Researcher: Which surface of Ras suppressor protein 1 does this 86-residue minibinder cover?

The target sequence is: MSKSLKKLVEESREKNQPEVDMSDRGISNMLDVNGLFSLSHITQLVLSHNKLTTVPANIAELKNLEVLNFFNNQIEELPTQISSLQKLKHLNLGMNRLNTLPRGFGSLPALEVLDLTYNNLSENSLPGNFFYLTTLRALYLSDNDFEILPPDIGKLTKLQILSLRDNDLISLPKEIGELTQLKELHIQGNRLTVLPPELGNLDLTGQKQVFKAENNPWVTPIADQFQLGVSHVFEYIRSETYKYRIFCWVYL

The starting binder is: MKISLKSFLLILAKYLGFDESELKKMLLAGKGNITEEDIEKADSIVNYVEENKNEFSEEEKEYAEEVKKMTKKEIYEKGYKLFKEE

Here is the predicted structure of the unmutated complex.
Amino acid sequence: MSKSLKKLVEESREKNQPEVDMSDRGISNMLDVNGLFSLSHITQLVLSHNKLTTVPANIAELKNLEVLNFFNNQIEELPTQISSLQKLKHLNLGMNRLNTLPRGFGSLPALEVLDLTYNNLSENSLPGNFFYLTTLRALYLSDNDFEILPPDIGKLTKLQILSLRDNDLISLPKEIGELTQLKELHIQGNRLTVLPPELGNLDLTGQKQVFKAENNPWVTPIADQFQLGVSHVFEYIRSETYKYRIFCWVYL
Amino acid sequence: MKISLKSFLLILAKYLGFDESELKKMLLAGKGNITEEDIEKADSIVNYVEENKNEFSEEEKEYAEEVKKMTKKEIYEKGYKLFKEE
């Protein structure tokens, strides 16, 4: 039995409840939820599985938000005011219709987890300060239209999870090797033919790590190593033989 | 036509190539506060899928044809609802 939206808002106000879950309610417009933006005390707002197409600038009035979940809506754009959320740690925008992020998006000072899975984003969709999000521990860009990953990815040195599954990537930048805290890298379903040797700087072959790279048109020497196992791939890309071969493939 | 969460995930793993990470993400992505109980439940279900991915009933095979026609958005909505109802 679910409570009405009015009752959820009233209960949060009266009992000072920090978490509000309005998932799966058919909400098309956040402004139709009376009193929502007066709940300045809340730290968590869940609006997943609704019918939102926009997010009003009023989101900035929820100054204490740490978790904001818009998963599975129809959002086409975000207000620039979203970057004023000083305490925001987790932002889920997966399964929306975003083709750009607002100017100044990288000014979110505490963001740890950003989920942009299944949108219409490409490298050109990222604002100039996107890679200032140096607090990120997890970045999900799966099911978008990226053809390259900007070298500035190397600035996100706290990343533990990077998912690039099912994009159109033709290469990975050498700066991927600067992500020394990375535990999971998902690059399956792209157009990758070679790996940068600098990826070999990372430890992605252990039991606590995840490296997924299937469904790419790997050159035969790399494909052969994948048949032997992920550890063989990393041994190969660290070798002087590979460094010579990739030079020939890329420059000749 | 009713389908269990376990049967649904088996279909996703077998016929649409969903890996362990994507199955867990589908179950948990719509939640704001992910508890230890939620993680344990998701892990248990995914482990079941790994152990049973070659055994399909005739009803599951028929439902798989319906799932193949679904968009990824519809798949995630279905998974969310099944996990929530558990």

Modeller: It covers a run of neighbouring strands and their adjoining loops, where the target's Phe71, Met95 and Tyr118 lie among polar and charged residues. All structures and outcomes here are computed predictions, plausible but not verified by measurement.

Researcher: Each mutant is compared with the baseline, the best design so far. What does p.Tyr80Val in helix 5 do?

Modeller: Predicted affinity decreases sharply. The binder's tyrosine hydrogen-bonds to target Ser23 and rests against target Asp24 and His49. With valine, the binder cannot be placed reliably. A short side chain without a hydroxyl probably cannot reach or satisfy this polar patch.

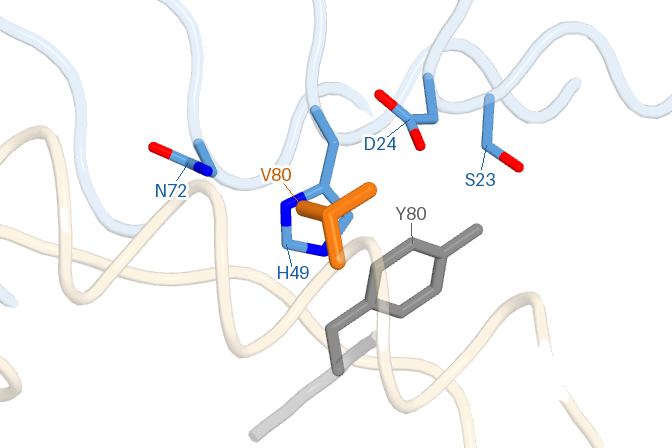
The p.Tyr80Val swap is overlaid on the baseline pose, with the old side chain gray, the new one orange, and target Ser23, Asp24 and His49 blue. The close-ups each come from a single predicted structure, whose polar contacts are dashed; a bond that most other predictions lack is treated as absent in the text.

Researcher: What about reversing a loop charge with p.Asp19Lys?

Modeller: That is expected to hurt badly. Binder Asp19 sits near the similarly charged target Glu214, so lysine looks attractive, yet the mutant has no dependable binding arrangement. Target Arg165 and Lys212 are also in this area and might repel it.

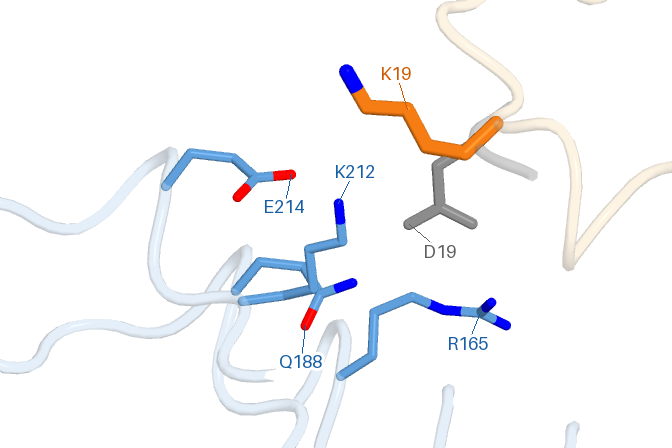
The p.Asp19Lys swap appears with target Arg165, Gln188, Lys212 and Glu214.

Researcher: How does p.Tyr76Trp in helix 5 fare?

Modeller: Predicted affinity is about the same, so tyrosine stays. Either ring lies against target Phe71 and Met95, and in the mutant binder Lys25 also meets target Tyr140. This hydrophobic patch seems to accept a larger aromatic without rewarding it.

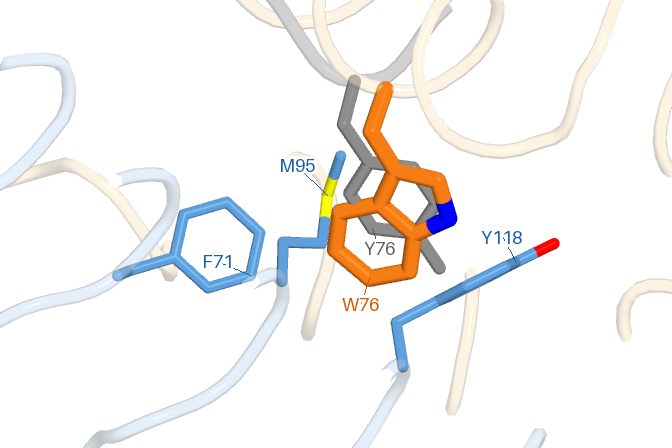
Target Phe71, Met95 and Tyr118 are shown around p.Tyr76Trp.

Researcher: And p.Asn33Gly in a loop, together with p.Lys73Gly in helix 5?

Modeller: The pair is expected to hurt. The backbone of binder Asn33 hydrogen-bonds to target Gln44, while binder Lys73 bonds to target Asn72 and the backbone of target Asn73. The glycines only graze the surface. Binder Glu77 gains a hydrogen bond to target His49 but also approaches the negative target Asp24. Lost bonds and added flexibility could both matter, and neither swap can be blamed alone.

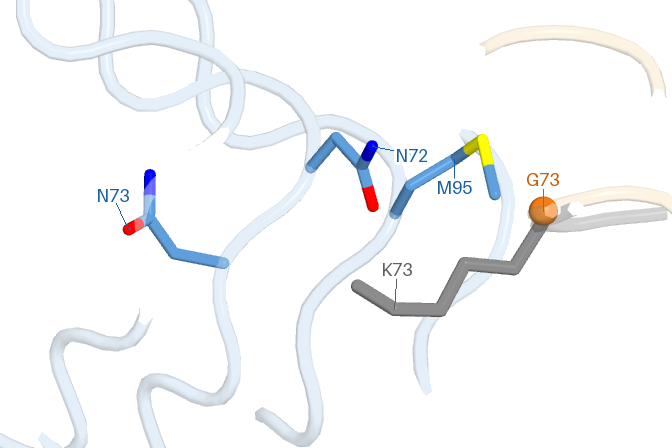
The p.Lys73Gly swap is shown beside target Asn72, Asn73 and Met95.

Researcher: What happens with p.Gly30Asn, in the loop after helix 2?

Modeller: There is a large decrease in predicted affinity. Binder Gly30 hydrogen-bonds through its backbone to target Ser48, whereas the mutant finds no convincing position on the target. This close approach may need glycine's small size or its unusual backbone angles.

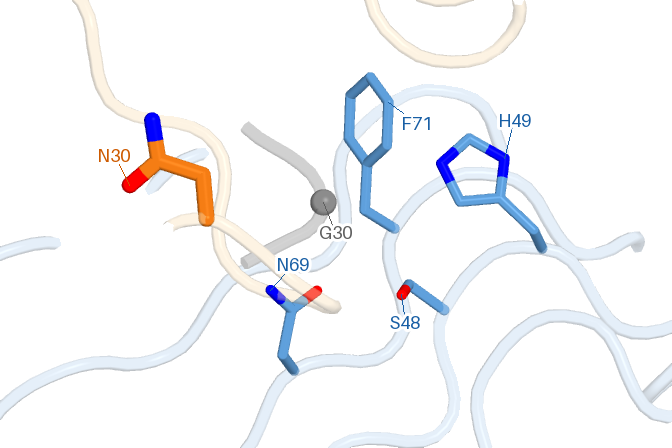
The p.Gly30Asn swap is overlaid on the baseline pose, near target Ser48, His49, Asn69 and Phe71.

Researcher: How about p.Leu12Ala in helix 1 with p.Ser21Asp in helix 2?

Modeller: Together they are expected to help, and both enter the baseline. Binder position 12 has no lasting contact with the target in either form. Binder Ser21 only brushes target Glu184 and His186, and aspartate brings a like charge near that glutamate. Elsewhere, binder Asp19 gains a salt bridge to target Lys212, but binder Glu22 nears the negative target Asp166, and binder Asn33 loses its backbone bond to target Gln44. These mixed contacts do not clearly explain the gain or show which swap supplies it.

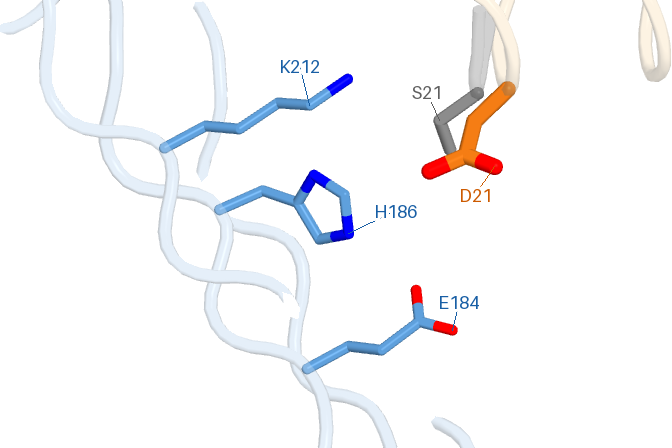
The p.Ser21Asp swap appears with target Glu184, His186 and Lys212.

Researcher: On that baseline, what does p.Ala29Trp in helix 2 do?

Modeller: Predicted affinity decreases. The alanine nestles against target Phe71, and its backbone hydrogen-bonds to target Asn69. Tryptophan instead bonds to target Asp115 and lies against it and target Tyr140, while binder Tyr76 loses contact with target Phe71. The bulky ring appears to gain its contacts at the expense of a snug fit around the phenylalanine.

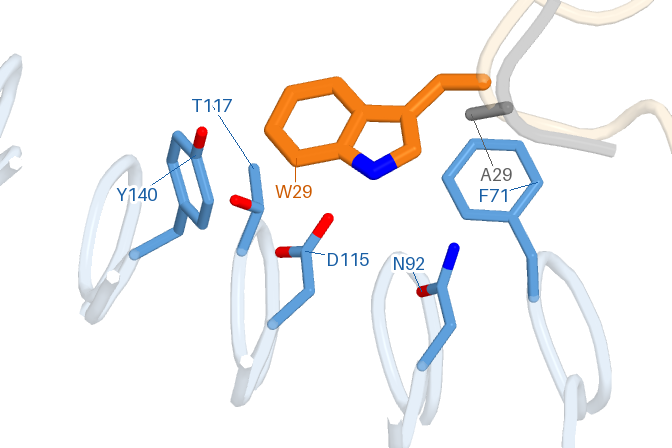
Target Phe71, Asp115 and Tyr140 are among the residues drawn with p.Ala29Trp.

Researcher: What comes of combining p.Glu77Phe and p.Tyr80Gln in helix 5?

Modeller: This combination is expected to hurt greatly. In the baseline, binder Glu77 hydrogen-bonds to target Asn72, and binder Tyr80 leans on target Asp24 and His49. The mutant's placement is too uncertain to assign contacts. Losing the ring would fit the valine result, but the swap at position 77 may contribute too.

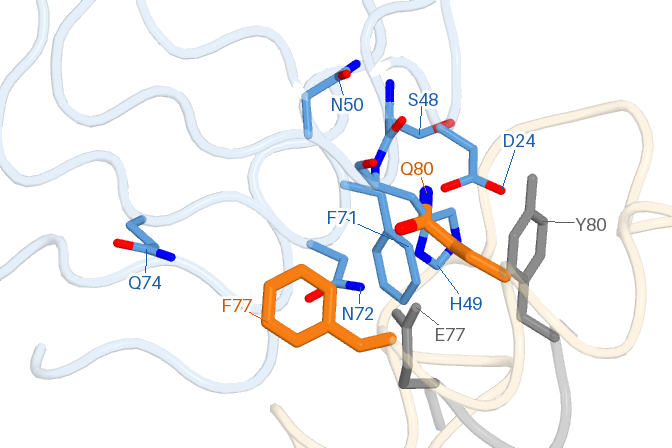
The p.Glu77Phe and p.Tyr80Gln swaps are overlaid on the baseline pose, near target Asp24, His49 and Asn72.

Researcher: And p.Lys25Tyr in helix 2?

Modeller: Predicted affinity increases, making this mutant the baseline. Lysine forms a salt bridge with target Asp115. Tyrosine hydrogen-bonds to that same aspartate and sets its ring against target Phe71 and Thr117. The binder also shifts: its Lys72 meets target Met95, its Lys73 gains hydrogen bonding with target Asn72, and its Asp19 lets go of target Gln188 and Lys212. Tyrosine plausibly suits a site where nonpolar surface adjoins a carboxylate, though the shift may also contribute.

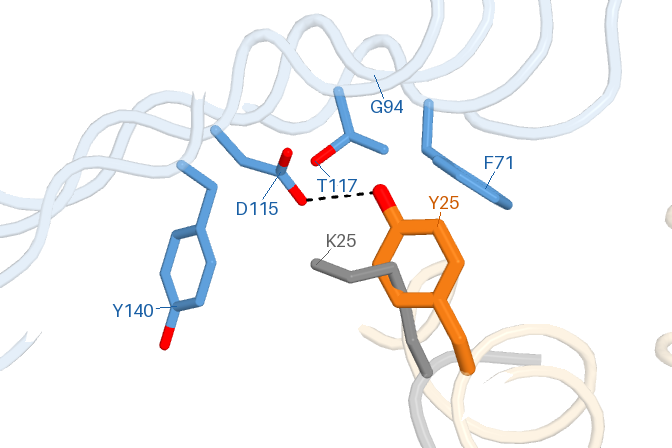
The p.Lys25Tyr swap is shown with target Phe71, Asp115 and Thr117.

Researcher: What is the effect of p.Gly32His, in the loop after helix 2?

Modeller: Predicted affinity decreases steeply. Glycine just skims target Gln44 and Val46. Histidine hydrogen-bonds to target Glu19 and presses against the target's Glu19, Asp21 and Val46. However, binder Lys31 and Lys73 lose their backbone bonds to target Asn69 and Asn72, respectively, and binder Lys72 leaves target Met95. A side chain here may pry the binder away from more valuable contacts.

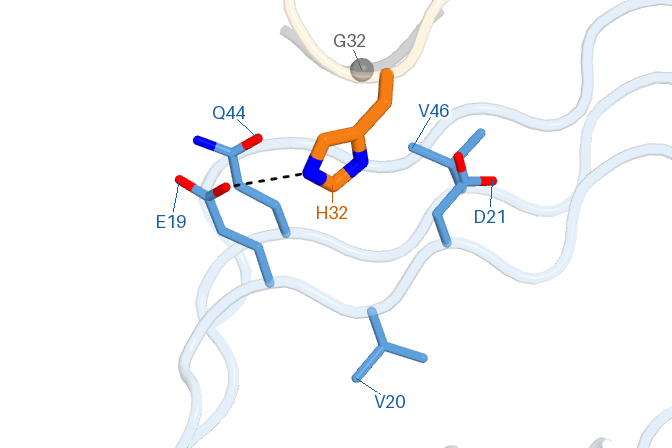
Target Glu19, Asp21, Gln44 and Val46 are drawn around p.Gly32His.

Researcher: Back in helix 2, what does p.Tyr25Asp do?

Modeller: It is expected to hurt severely. Aspartate keeps none of tyrosine's contacts with target Phe71, Asp115 and Thr117. The binder shifts, its Lys73 loses hydrogen bonding with target Asn72, and its Lys72 leaves target Met95 and nears the positive target Arg165. Aspartate is probably too short, and target Asp115 may repel it.

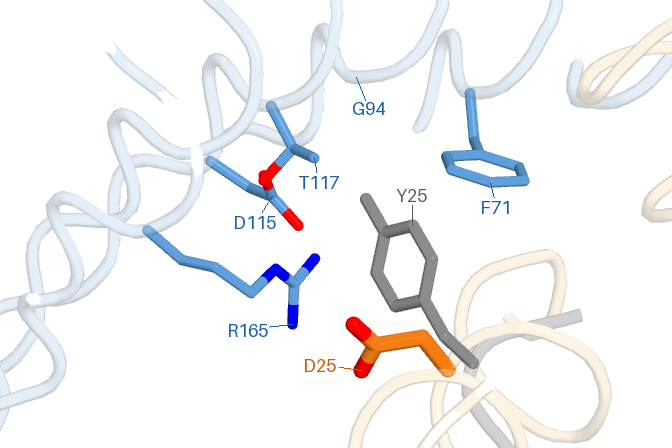
The p.Tyr25Asp swap appears with target Phe71, Asp115, Thr117 and Arg165.

Researcher: And p.Tyr25Gln at the same position?

Modeller: Predicted affinity decreases. Glutamine preserves the hydrogen bond to target Asp115 but loses the ring's contact with target Phe71 and Thr117. Binder Lys72 trades target Met95 for a salt bridge to target Asp143, and binder Lys73 again loses bonds to target Asn72. The hydrogen bond at position 25 apparently supplies only part of tyrosine's value.

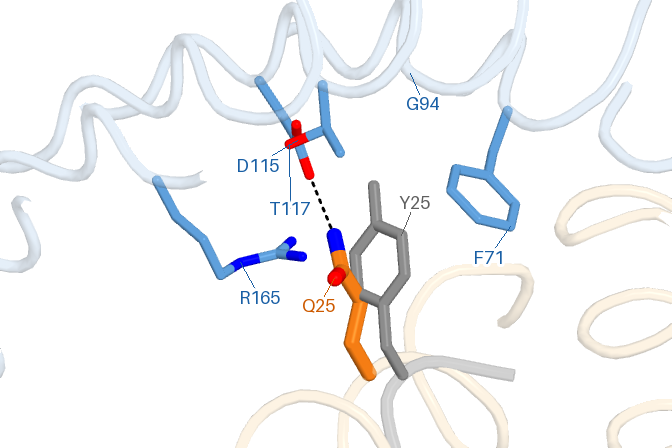
The p.Tyr25Gln swap is shown beside target Phe71, Asp115 and Thr117.

Researcher: What about p.Lys61Glu in helix 4?

Modeller: The swap is expected to help, and it joins the baseline. Neither side chain stays in contact with the target, yet binder Asp19 and Glu22 both gain salt bridges to target Arg165. The effect may be indirect, through overall charge or helix positioning, but the contacts do not reveal how.

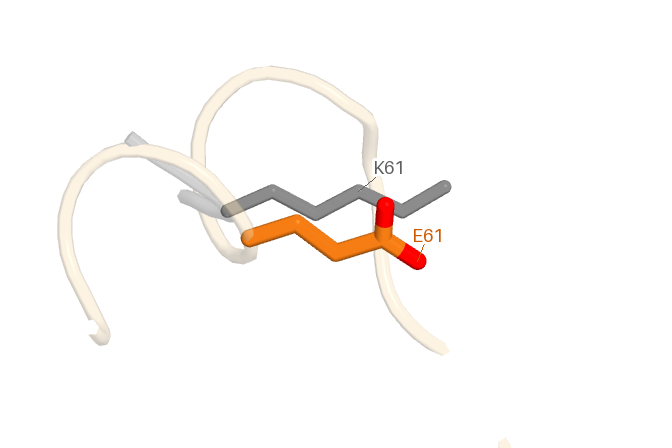
The p.Lys61Glu swap is shown with no target residue near enough to draw.

Researcher: How does p.Glu22Gln in helix 2 compare?

Modeller: Predicted affinity is essentially unchanged, and glutamate stays. Binder Glu22 forms a salt bridge with target Arg165 and hydrogen-bonds to target Tyr118, but sits near the negative target Asp166. Glutamine simply rests against the arginine. Lost attraction and relieved repulsion may roughly cancel.

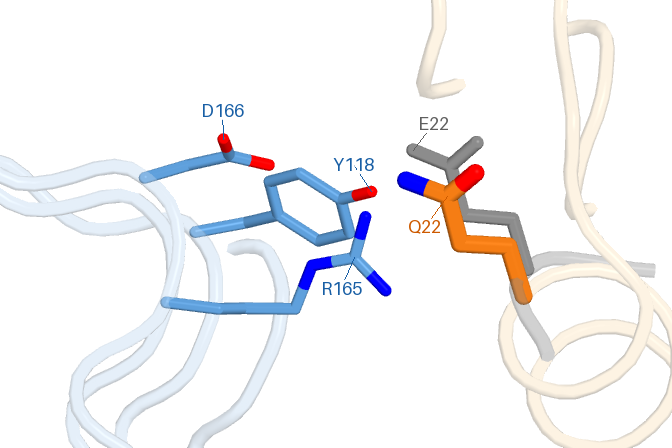
Target Tyr118, Arg165 and Asp166 are drawn with p.Glu22Gln.

Researcher: What does p.Lys73Arg in helix 5 do?

Modeller: It is expected to make little difference, so the baseline stands. Both residues hydrogen-bond through their backbone to target Asn72. Arginine adds bonds to the target's Asn72 and the backbones of its Asn73 and Met95, and lies along that methionine. It also approaches the positive target Arg97, which may offset those gains.

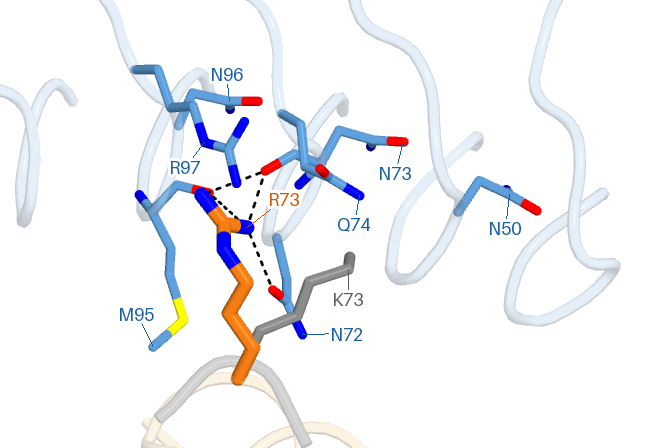
The p.Lys73Arg swap appears with target Asn72, Asn73, Met95 and Arg97.

Researcher: And p.Tyr25Thr in helix 2?

Modeller: A large decrease in predicted affinity follows. In this baseline, tyrosine fits against target Phe71, Asp115, Thr117 and Tyr118 and hydrogen-bonds to the aspartate. Threonine reaches only the phenylalanine. Despite some new polar contacts elsewhere, binder Asp19 loses its salt bridge to target Arg165, and binder Lys73 and Tyr76 lose bonds to target Asn72 and Tyr118, respectively. A hydroxyl on so short a side chain seems unable to span the site.

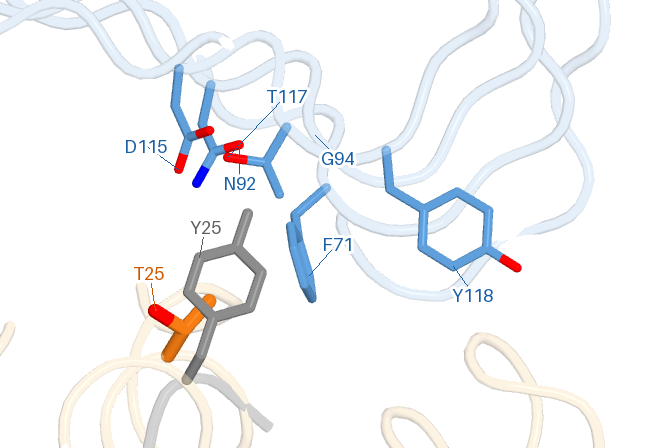
The p.Tyr25Thr swap is shown with target Phe71, Asp115, Thr117 and Tyr118.

Researcher: Which design is best overall?

Modeller: The one carrying p.Leu12Ala, p.Ser21Asp, p.Lys25Tyr and p.Lys61Glu. Its predicted affinity is far higher than at the start, and its interface is modelled with confidence. Its sequence is: MKISLKSFLLIAAKYLGFDEDELKYMLLAGKGNITEEDIEKADSIVNYVEENKNEFSEEEEEYAEEVKKMTKKEIYEKGYKLFKEE

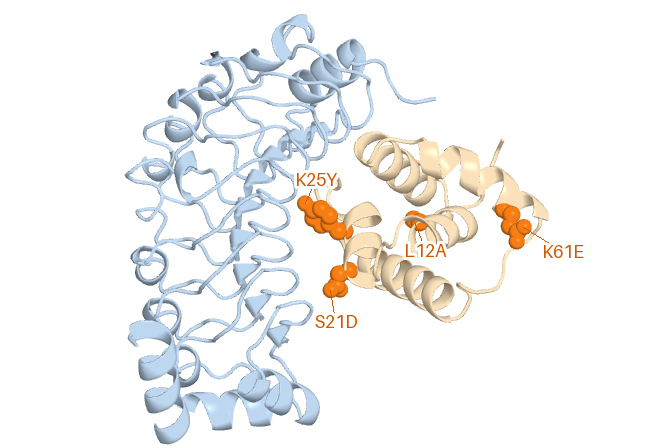
The whole final complex shows the target in pale blue, the binder in pale orange, and side chains that differ from the start as orange spheres.

Researcher: So what does this target want from a binder?

Modeller: The predictions favor aromatic side chains at binder positions 25, 76 and 80. Tyr25 covers target Phe71 and Thr117 while bonding to target Asp115, and outperforms lysine, glutamine, aspartate and threonine. Position 76 takes tyrosine or tryptophan against target Phe71 and Met95, and binder Tyr80 engages target Ser23 and His49.

They also favor keeping binder Ala29, Gly30 and Gly32 small, probably so that this stretch of backbone can bond to target Ser48, Asn69 and Asn92. Acidic residues suit the target's basic patch: in the final model, binder Asp19 and Glu22 pair with target Arg165, and binder Asp21 with target Lys212, although glutamine serves about as well at 22. Binder position 73 accepts lysine or arginine, and glutamate is preferred to lysine at 61, outside the interface.

They argue against lysine at binder position 19, larger residues at 29, 30 or 32, glycines at 33 and 73 together, and removing the ring at 25 or 80. Extra contacts are not expected to help when they displace the backbone bonds and aromatic packing already in place.